# Exploring side-chain swaps in a minibinder against a Bacillus SH3 domain-containing protein

The target was an SH3 domain-containing protein from Bacillus, and the sequence used may be only part of the full protein.

Target sequence: MTISLGRVYIQGDNINVRKGPSKNYDVVRQVKKSDTFLVSQKQDGWIELEGNSEWVYDDSSYLQFLENTELDIATINGMGINVRKGPSRNYDVVKQLNKTDEIIKYDVYRVFNGWLNIGENQWIYYNPLYIIYV

Starting binder, 71 residues: DKLSKDQIEILDRMFKKIIRIYENKNLNQLIEFYNALGKIIQNADSKAFKEVISEYRKLILKLYKEVKEEQ

Here is the predicted structure of the unmutated complex.
Amino acid sequence: MTISLGRVYIQGDNINVRKGPSKNYDVVRQVKKSDTFLVSQKQDGWIELEGNSEWVYDDSSYLQFLENTELDIATINGMGINVRKGPSRNYDVVKQLNKTDEIIKYDVYRVFNGWLNIGENQWIYYNPLYIIYV
Amino acid sequence: DKLSKDQIEILDRMFKKIIRIYENKNLNQLIEFYNALGKIIQNADSKAFKEVISEYRKLILKLYKEVKEEQ
């Protein structure tokens, strides 16, 4: 389980992601504008993405880091919400979520192109008509 | 028309999110959240809940104007 210190929004392209919290660590991939991640650690001006040993330098010229003491959560506020294996309509639906008298809430671990990851191989498409994401 | 404990918690999270977005001076996120709150109102039954959200939308517009003027 990843403990979140907040959320980062990537605002530049070709932003290096490294194996550790310094320039001495290898670049393992790059991230781009509109990518978002939960932040699991901070060290020496670096932030770790989703507890994966993936680090970016916290620089406001190409990202925004919104610190919080709680994860943003998805509250189910509609009927027939598809849960898919992955973050697109091409992935199989594995179940549906429906609003009930009891409030149903999910932690959101990752956001990708409007899709909210609520668990392993479980993604829902964000629509504020049916999902309150705060 | 009373607010439930869960509705109060949701409203508190909405307010804190407005403040976070404003502190980061992110005009696009202010507009996106303004629109999201409008959609939540369309699907909400509670008058009290909708009225607080409506006040939050007015606040977002005021904050948007302030950020835009600061450039």

The site combined strands and loops. At the start, the binder's first helix lay along target residues including Gln64, Leu66, Glu70, Ile73 and Lys105, while its second helix met the target's Pro128 and Leu129. Both helices touched the target's last few residues, Ile132 to Val134.

All structures and outcomes here were computed predictions, with nothing measured in the laboratory. Each design added one or two swaps in the binder to the running best and was compared with it.

## Ala36→Trp

With Ala36→Trp, in the second helix, the design scored far below the starting binder. The small alanine had rested against the target's Pro128. With tryptophan, the model could not place the binder reliably, perhaps because the large ring had too little room.

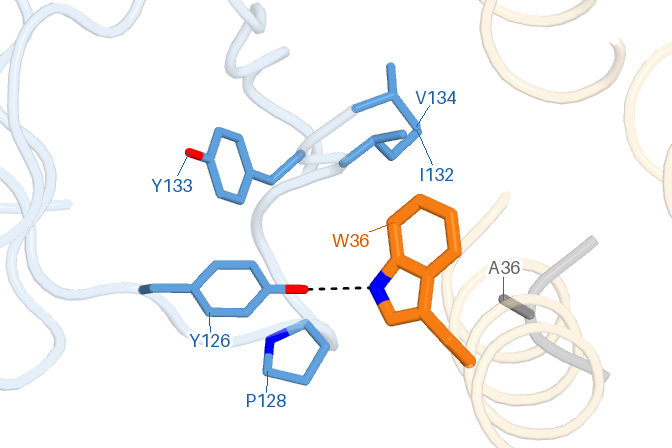
Ala36→Trp near the target's Tyr126, Pro128 and Tyr133, with the old side chain gray, the new one orange and target residues blue. Each close-up shows one of several predicted models, with close polar atoms joined by dashes; the description keeps to bonds found in a majority of the models.

## Glu9→Ile

Glu9→Ile, in the first helix, made binding much less likely, by the model. Glutamate had formed a salt bridge with the target's Lys105, and the variant had no dependable binding pose. Isoleucine removed the charge and put a branched, hydrophobic group beside a lysine, and this design alone could not show which mattered.

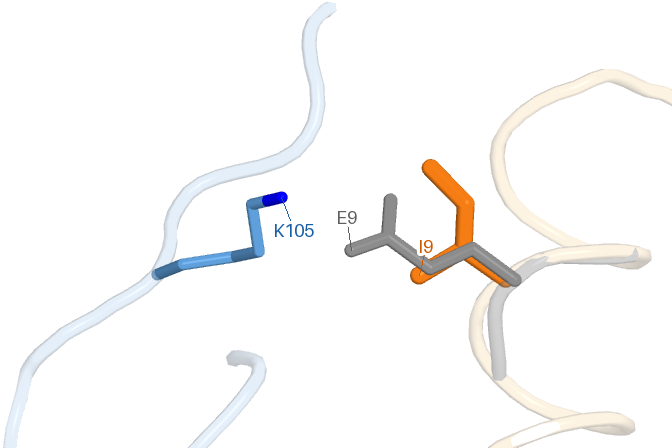
Glu9→Ile beside the target's Lys105, with the variant laid onto the earlier pose.

## Ala36→Asp

Ala36→Asp scored far above the starting binder and became the running best. Like alanine, aspartate packed against the target's Pro128, but it also touched the target's Tyr126 and formed a hydrogen bond with it. A carboxylate is a good acceptor for a tyrosine hydroxyl, and this short side chain probably supplied one without crowding the proline.

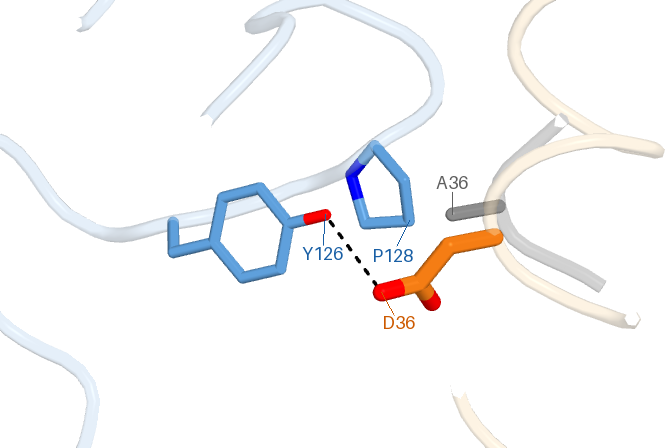
Ala36→Asp with the target's Tyr126 and Pro128.

## Asp36→Phe + Ile40→Tyr

The pair Asp36→Phe + Ile40→Tyr fell far below the running best. Asp36 had bonded to the target's Tyr126, and Ile40, one helical turn along, had packed on the target's Ile132. No convincing complex was predicted with the two aromatic rings. Lost hydrogen bonding and added bulk were both plausible causes, and the swaps could not be judged separately.

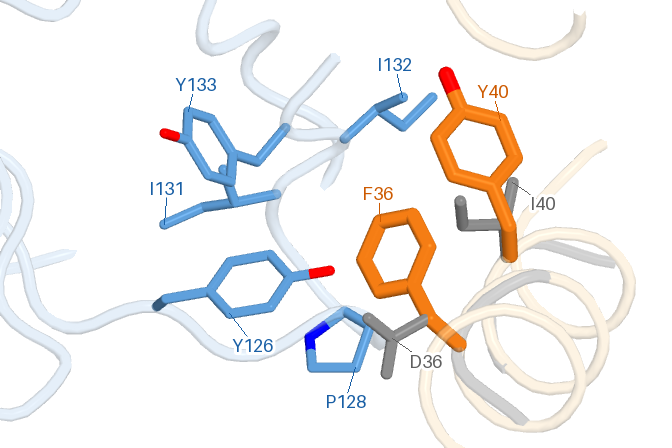
Asp36→Phe + Ile40→Tyr near the target's Tyr126, Pro128 and Ile132, overlaid on the earlier pose.

## Asn24→Ala + Asn28→Asp

Asn24→Ala + Asn28→Asp was more likely to bind, by the model, and became the running best, keeping Asp36. In the first helix, Asn24 had touched the target's Gln11 and Gln64 and hydrogen-bonded to Gln11, whereas alanine only grazed them. In the second helix, Asn28 had lacked a steady partner, but aspartate formed a salt bridge with the target's Lys33.

Elsewhere, the binder's Arg20 gained a hydrogen bond to the target's Gln64, and the binder's Gln42 eased away from the target's Leu129. The new charge pair may have helped, as may the smaller residue at 24, but neither swap was tested alone.

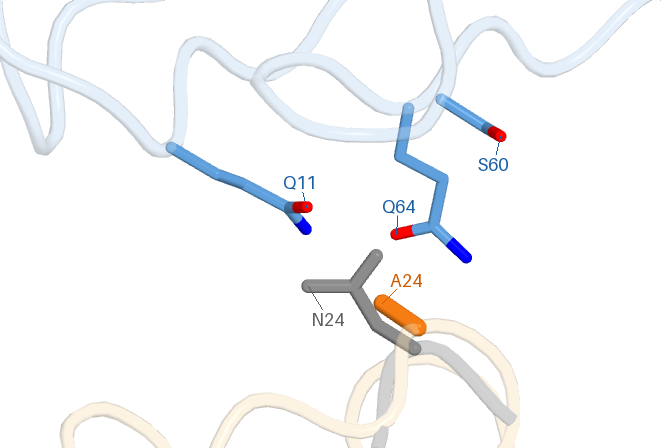
Asn24→Ala near the target's Gln11, Ser60 and Gln64.

## Lys17→Ala + Asp36→Met

Combining Lys17→Ala with Asp36→Met gave a design that scored far below the running best. Lys17, in the first helix, had hydrogen-bonded to the backbone of the target's Tyr133 and packed on its Val134. Alanine could not reach as far, and methionine was a poor substitute for the carboxylate facing the target's Tyr126. Either change might explain why the model found no reliable pose.

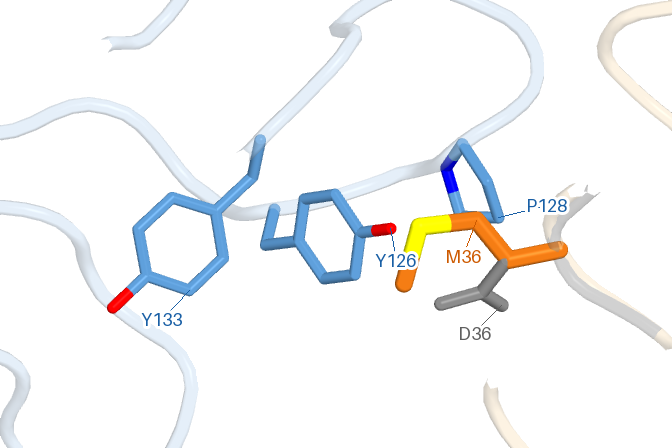
Asp36→Met near the target's Tyr126, Pro128 and Tyr133, superimposed on the earlier pose.

## Ala24→Ile + Gln42→Thr

By the model, Ala24→Ile + Gln42→Thr was much less likely to bind. Ala24 had only brushed the target's Gln11 and Gln64, and Gln42 its Leu129, yet the variant's placement became uncertain. Such light contacts did not explain the drop. Both new residues branch at the beta carbon, which can be unfavorable in a helix.

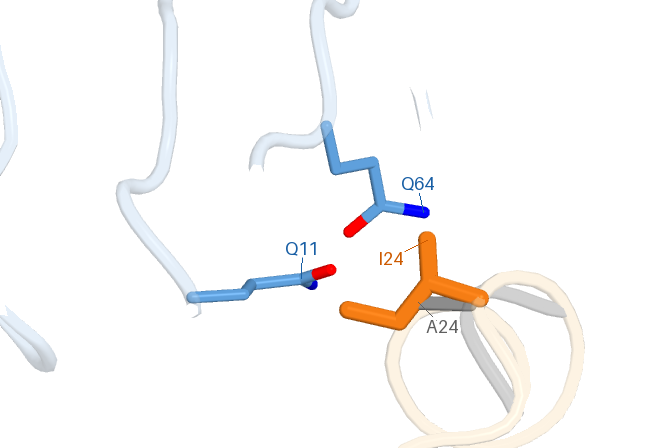
Ala24→Ile near the target's Gln11 and Gln64, shown on the earlier pose.

## Asn26→Tyr

Asn26→Tyr, in the loop between the first two helices, scored below the running best. Asparagine had scarcely reached the target's Gln11, while tyrosine packed against it and hydrogen-bonded to the backbone of the target's Ser60. The added contacts did not account for the decline, a reminder that touching more of the target need not improve a prediction.

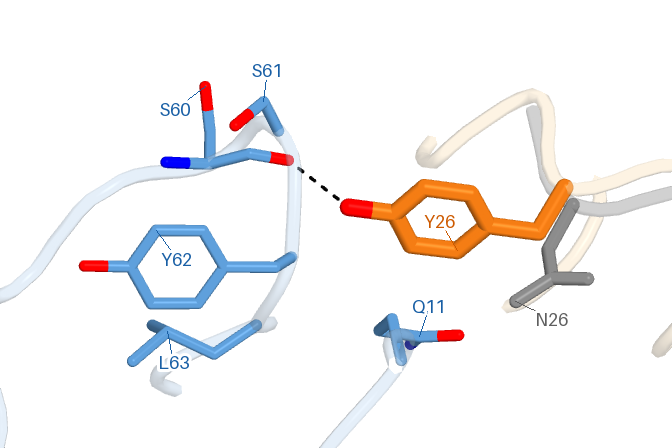
Asn26→Tyr near the target's Gln11, Ser60 and Tyr62.

## Glu9→Lys

Glu9→Lys scored about level with the running best and was not kept. The salt bridge to the target's Lys105 gave way to two positive charges close together, so that bridge appeared dispensable. Since isoleucine had fared badly here, the position may simply suit a long, flexible, polar side chain of either charge.

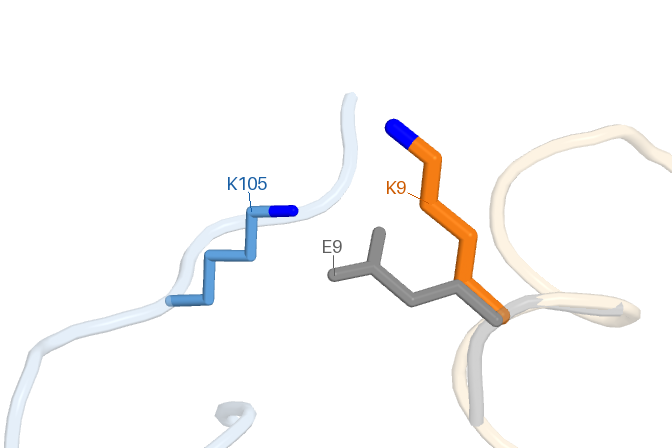
Glu9→Lys beside the target's Lys105.

## Asp36→Ala

Reverting with Asp36→Ala left the design far less likely to bind, by the model. Alanine could not make the hydrogen bond to the target's Tyr126, and the complex was no longer predicted with confidence. This single swap showed that Asp36 still mattered with Ala24 and Asp28 in place.

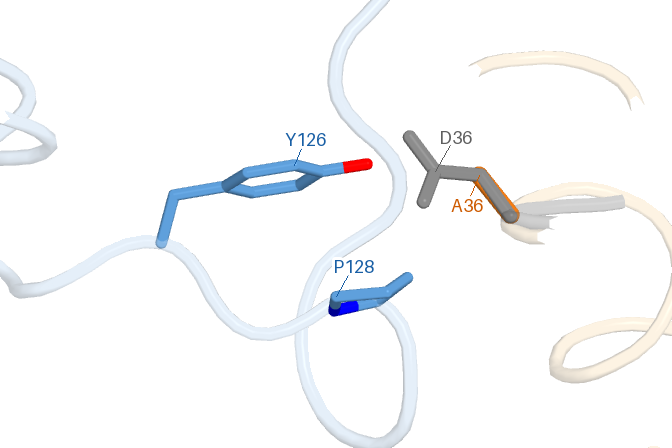
Asp36→Ala near the target's Tyr126 and Pro128, laid onto the earlier pose.

## Asp6→Glu

Asp6→Glu, early in the first helix, left the predicted chance of binding about the same and was set aside. Both side chains packed on the target's Ile103. The extra methylene preserved the charge and found no new partner.

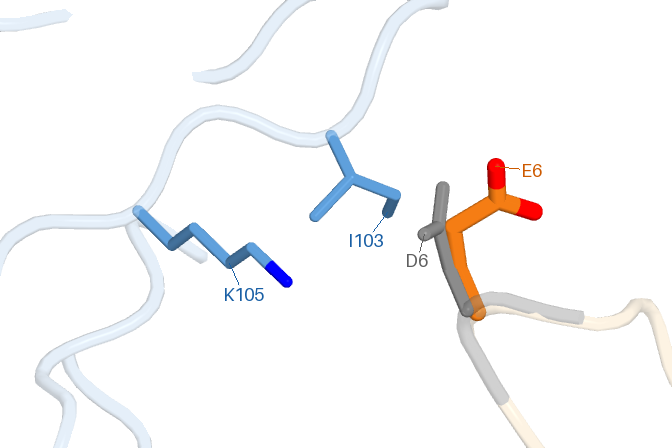
Asp6→Glu near the target's Ile103 and Lys105.

## Lys17→Val

The design carrying Lys17→Val scored far below the running best. Lysine had laid its carbon chain against the target's Val134 and hydrogen-bonded to the backbone of its Tyr133. Valine offered hydrophobic surface but neither the reach nor the amino group, which may be why no clear pose emerged.

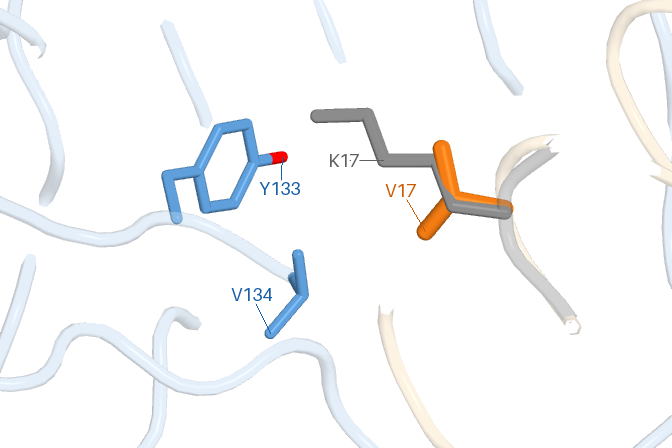
Lys17→Val near the target's Tyr133 and Val134, overlaid on the earlier pose.

## Gln29→Glu + Ile40→Val

Together, Gln29→Glu + Ile40→Val made binding much less likely, by the model. In the second helix, Gln29 had lightly touched the target's Gln11, and glutamate held no steady contact. Val40 still packed on the target's Ile132, as isoleucine had.

The binder's Ile10, Gln42 and Phe49 picked up contacts with the target's Thr75, Leu129 and Ile132, respectively, but the binder's Arg20 lost its hydrogen bonds to the target's Gln64. This suggested an unfavorable shift across the site, though it could not be traced to either swap.

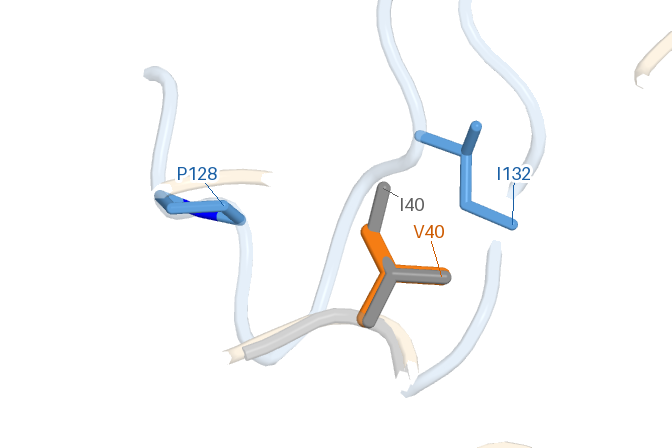
Ile40→Val near the target's Pro128 and Ile132.

## Asp6→Tyr

With Asp6→Tyr, the design scored about the same as the running best, which stayed in place. Tyrosine kept the contact with the target's Ile103 and added packing and a hydrogen bond to its Thr75. The binder's Glu9 also packed against the target's Lys105. Position 6 thus seemed tolerant, with the extra contacts bringing no clear benefit.

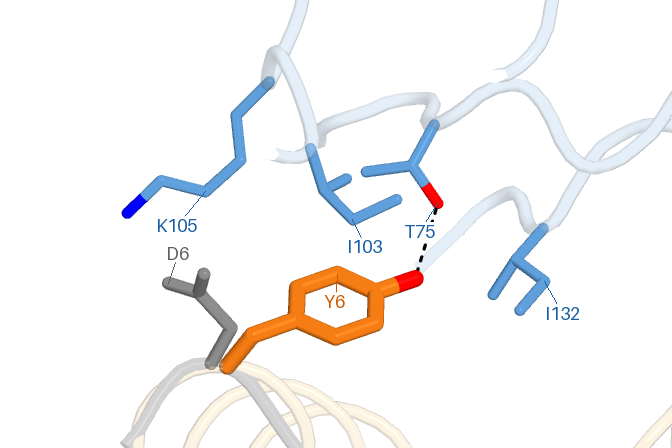
Asp6→Tyr among the target's Thr75, Ile103, Lys105 and Ile132.

## Arg13→Lys + Ala24→Met

Arg13→Lys + Ala24→Met, both in the first helix, scored far below the running best. Arg13 had formed a salt bridge with the target's Glu70 and hydrogen bonds to the backbone of its Leu71 and Val134. Lysine retained only the packing on the target's Ile73 and Val134. Its single amino group probably could not span the partners served by arginine's broad guanidinium group.

Met24 packed on the target's Gln11 and Gln64 more fully than alanine had, while the binder's Arg20 lost its hydrogen bonds to Gln64. Either swap could therefore have contributed.

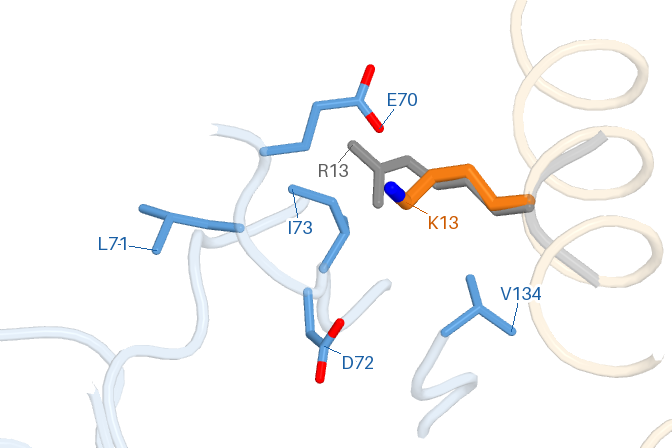
Arg13→Lys among the target's Glu70, Leu71, Ile73 and Val134.

## Glu32→Asp

Glu32→Asp, in the second helix, made little difference to the predicted likelihood of binding and was not carried forward. Glutamate had just skimmed the target's Ser34, and the shorter aspartate had no steady partner. That marginal contact apparently contributed little.

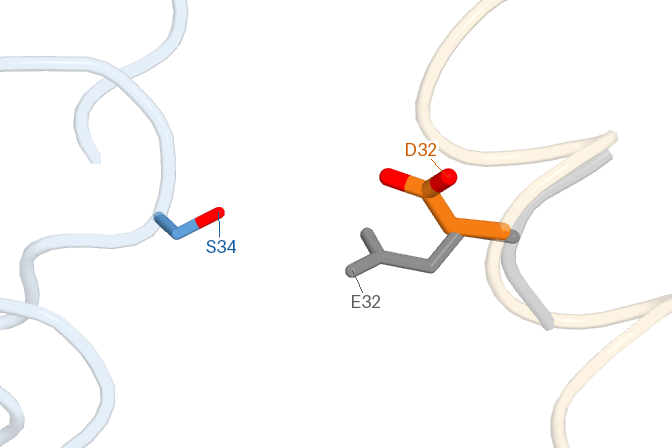
Glu32→Asp near the target's Ser34.

## Lys17→Phe + Asp28→Glu

For Lys17→Phe + Asp28→Glu, the model judged binding far less likely. Lys17 had bonded to the backbone of the target's Tyr133, and Asp28 had paired with the target's Lys33. The variant could not be positioned with confidence. Glutamate kept the negative charge while phenylalanine lost the hydrogen-bond donor, making position 17 the likelier cause, although the pair could not prove it.

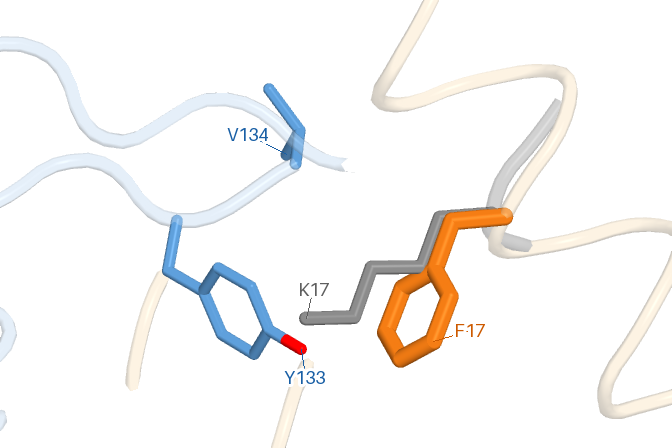
Lys17→Phe near the target's Tyr133 and Val134, placed on the earlier pose.

## Lys17→Gln

Lys17→Gln scored far below the running best. No trustworthy pose remained to preserve lysine's contacts with the target's Tyr133 and Val134. Glutamine can donate hydrogen bonds, but it is shorter and neutral. Taken with the other substitutions here, this suggested a need for lysine's reach, its positive charge, or both.

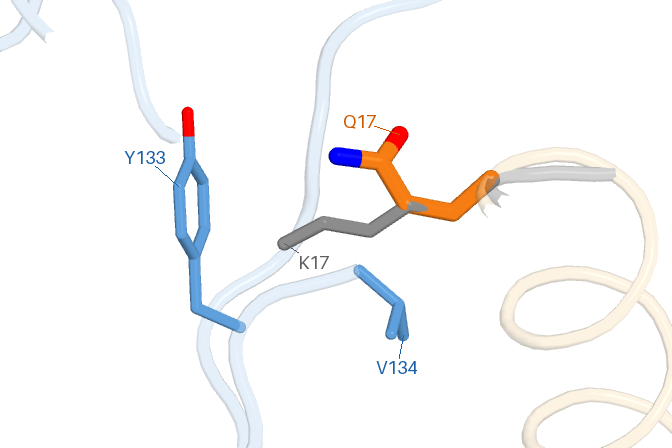
Lys17→Gln near the target's Tyr133 and Val134, superimposed on the earlier pose.

## The best design

The best design carried Asn24→Ala + Asn28→Asp + Ala36→Asp. It scored far above the starting binder, and its interface was predicted with confidence.

Final sequence: DKLSKDQIEILDRMFKKIIRIYEAKNLDQLIEFYNDLGKIIQNADSKAFKEVISEYRKLILKLYKEVKEEQ

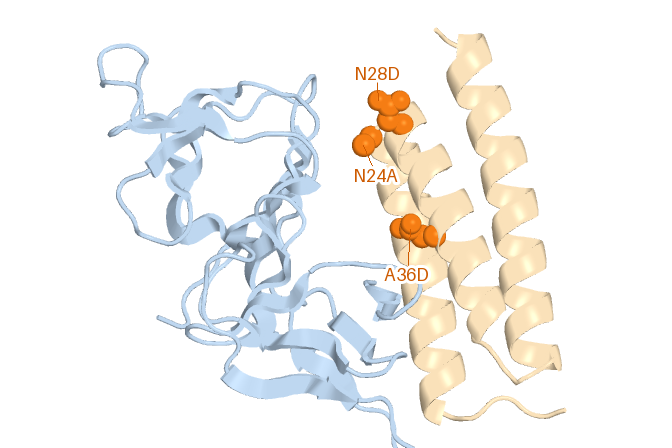
The whole final complex, with the target pale blue, the binder pale orange and the side chains that differ from the start as orange spheres.

## What the predictions favor for this target

The clearest preferences were for aspartate at binder position 36, hydrogen-bonded to the target's Tyr126 beside Pro128, and lysine at 17, reaching the backbone of the target's Tyr133. Alanine at 36 and valine or glutamine at 17 each scored far lower alone, and bulky hydrophobic residues at 36 also fared poorly.

Evidence from paired swaps, which was less direct, favored arginine at 13 for the target's Glu70 and nearby backbone, a small residue at 24, and aspartate at 28 facing the target's Lys33. It also supported keeping Ile40 against the target's Ile132 and preserving the hydrogen bonds from the binder's Arg20 to the target's Gln64. The binder's Phe33, Lys39 and Asn43 completed the modelled interface along the target's Val134, Pro128 and Leu129, but were never varied.

Binder positions 6 and 32 tolerated the swaps tried, and position 9 accepted either charge but not isoleucine. Extra contacts from tyrosine brought no gain at 6 and came with a decline at 26. Overall, the predictions favored polar side chains of the length and charge to meet specific partners, and gave no reward for added bulk.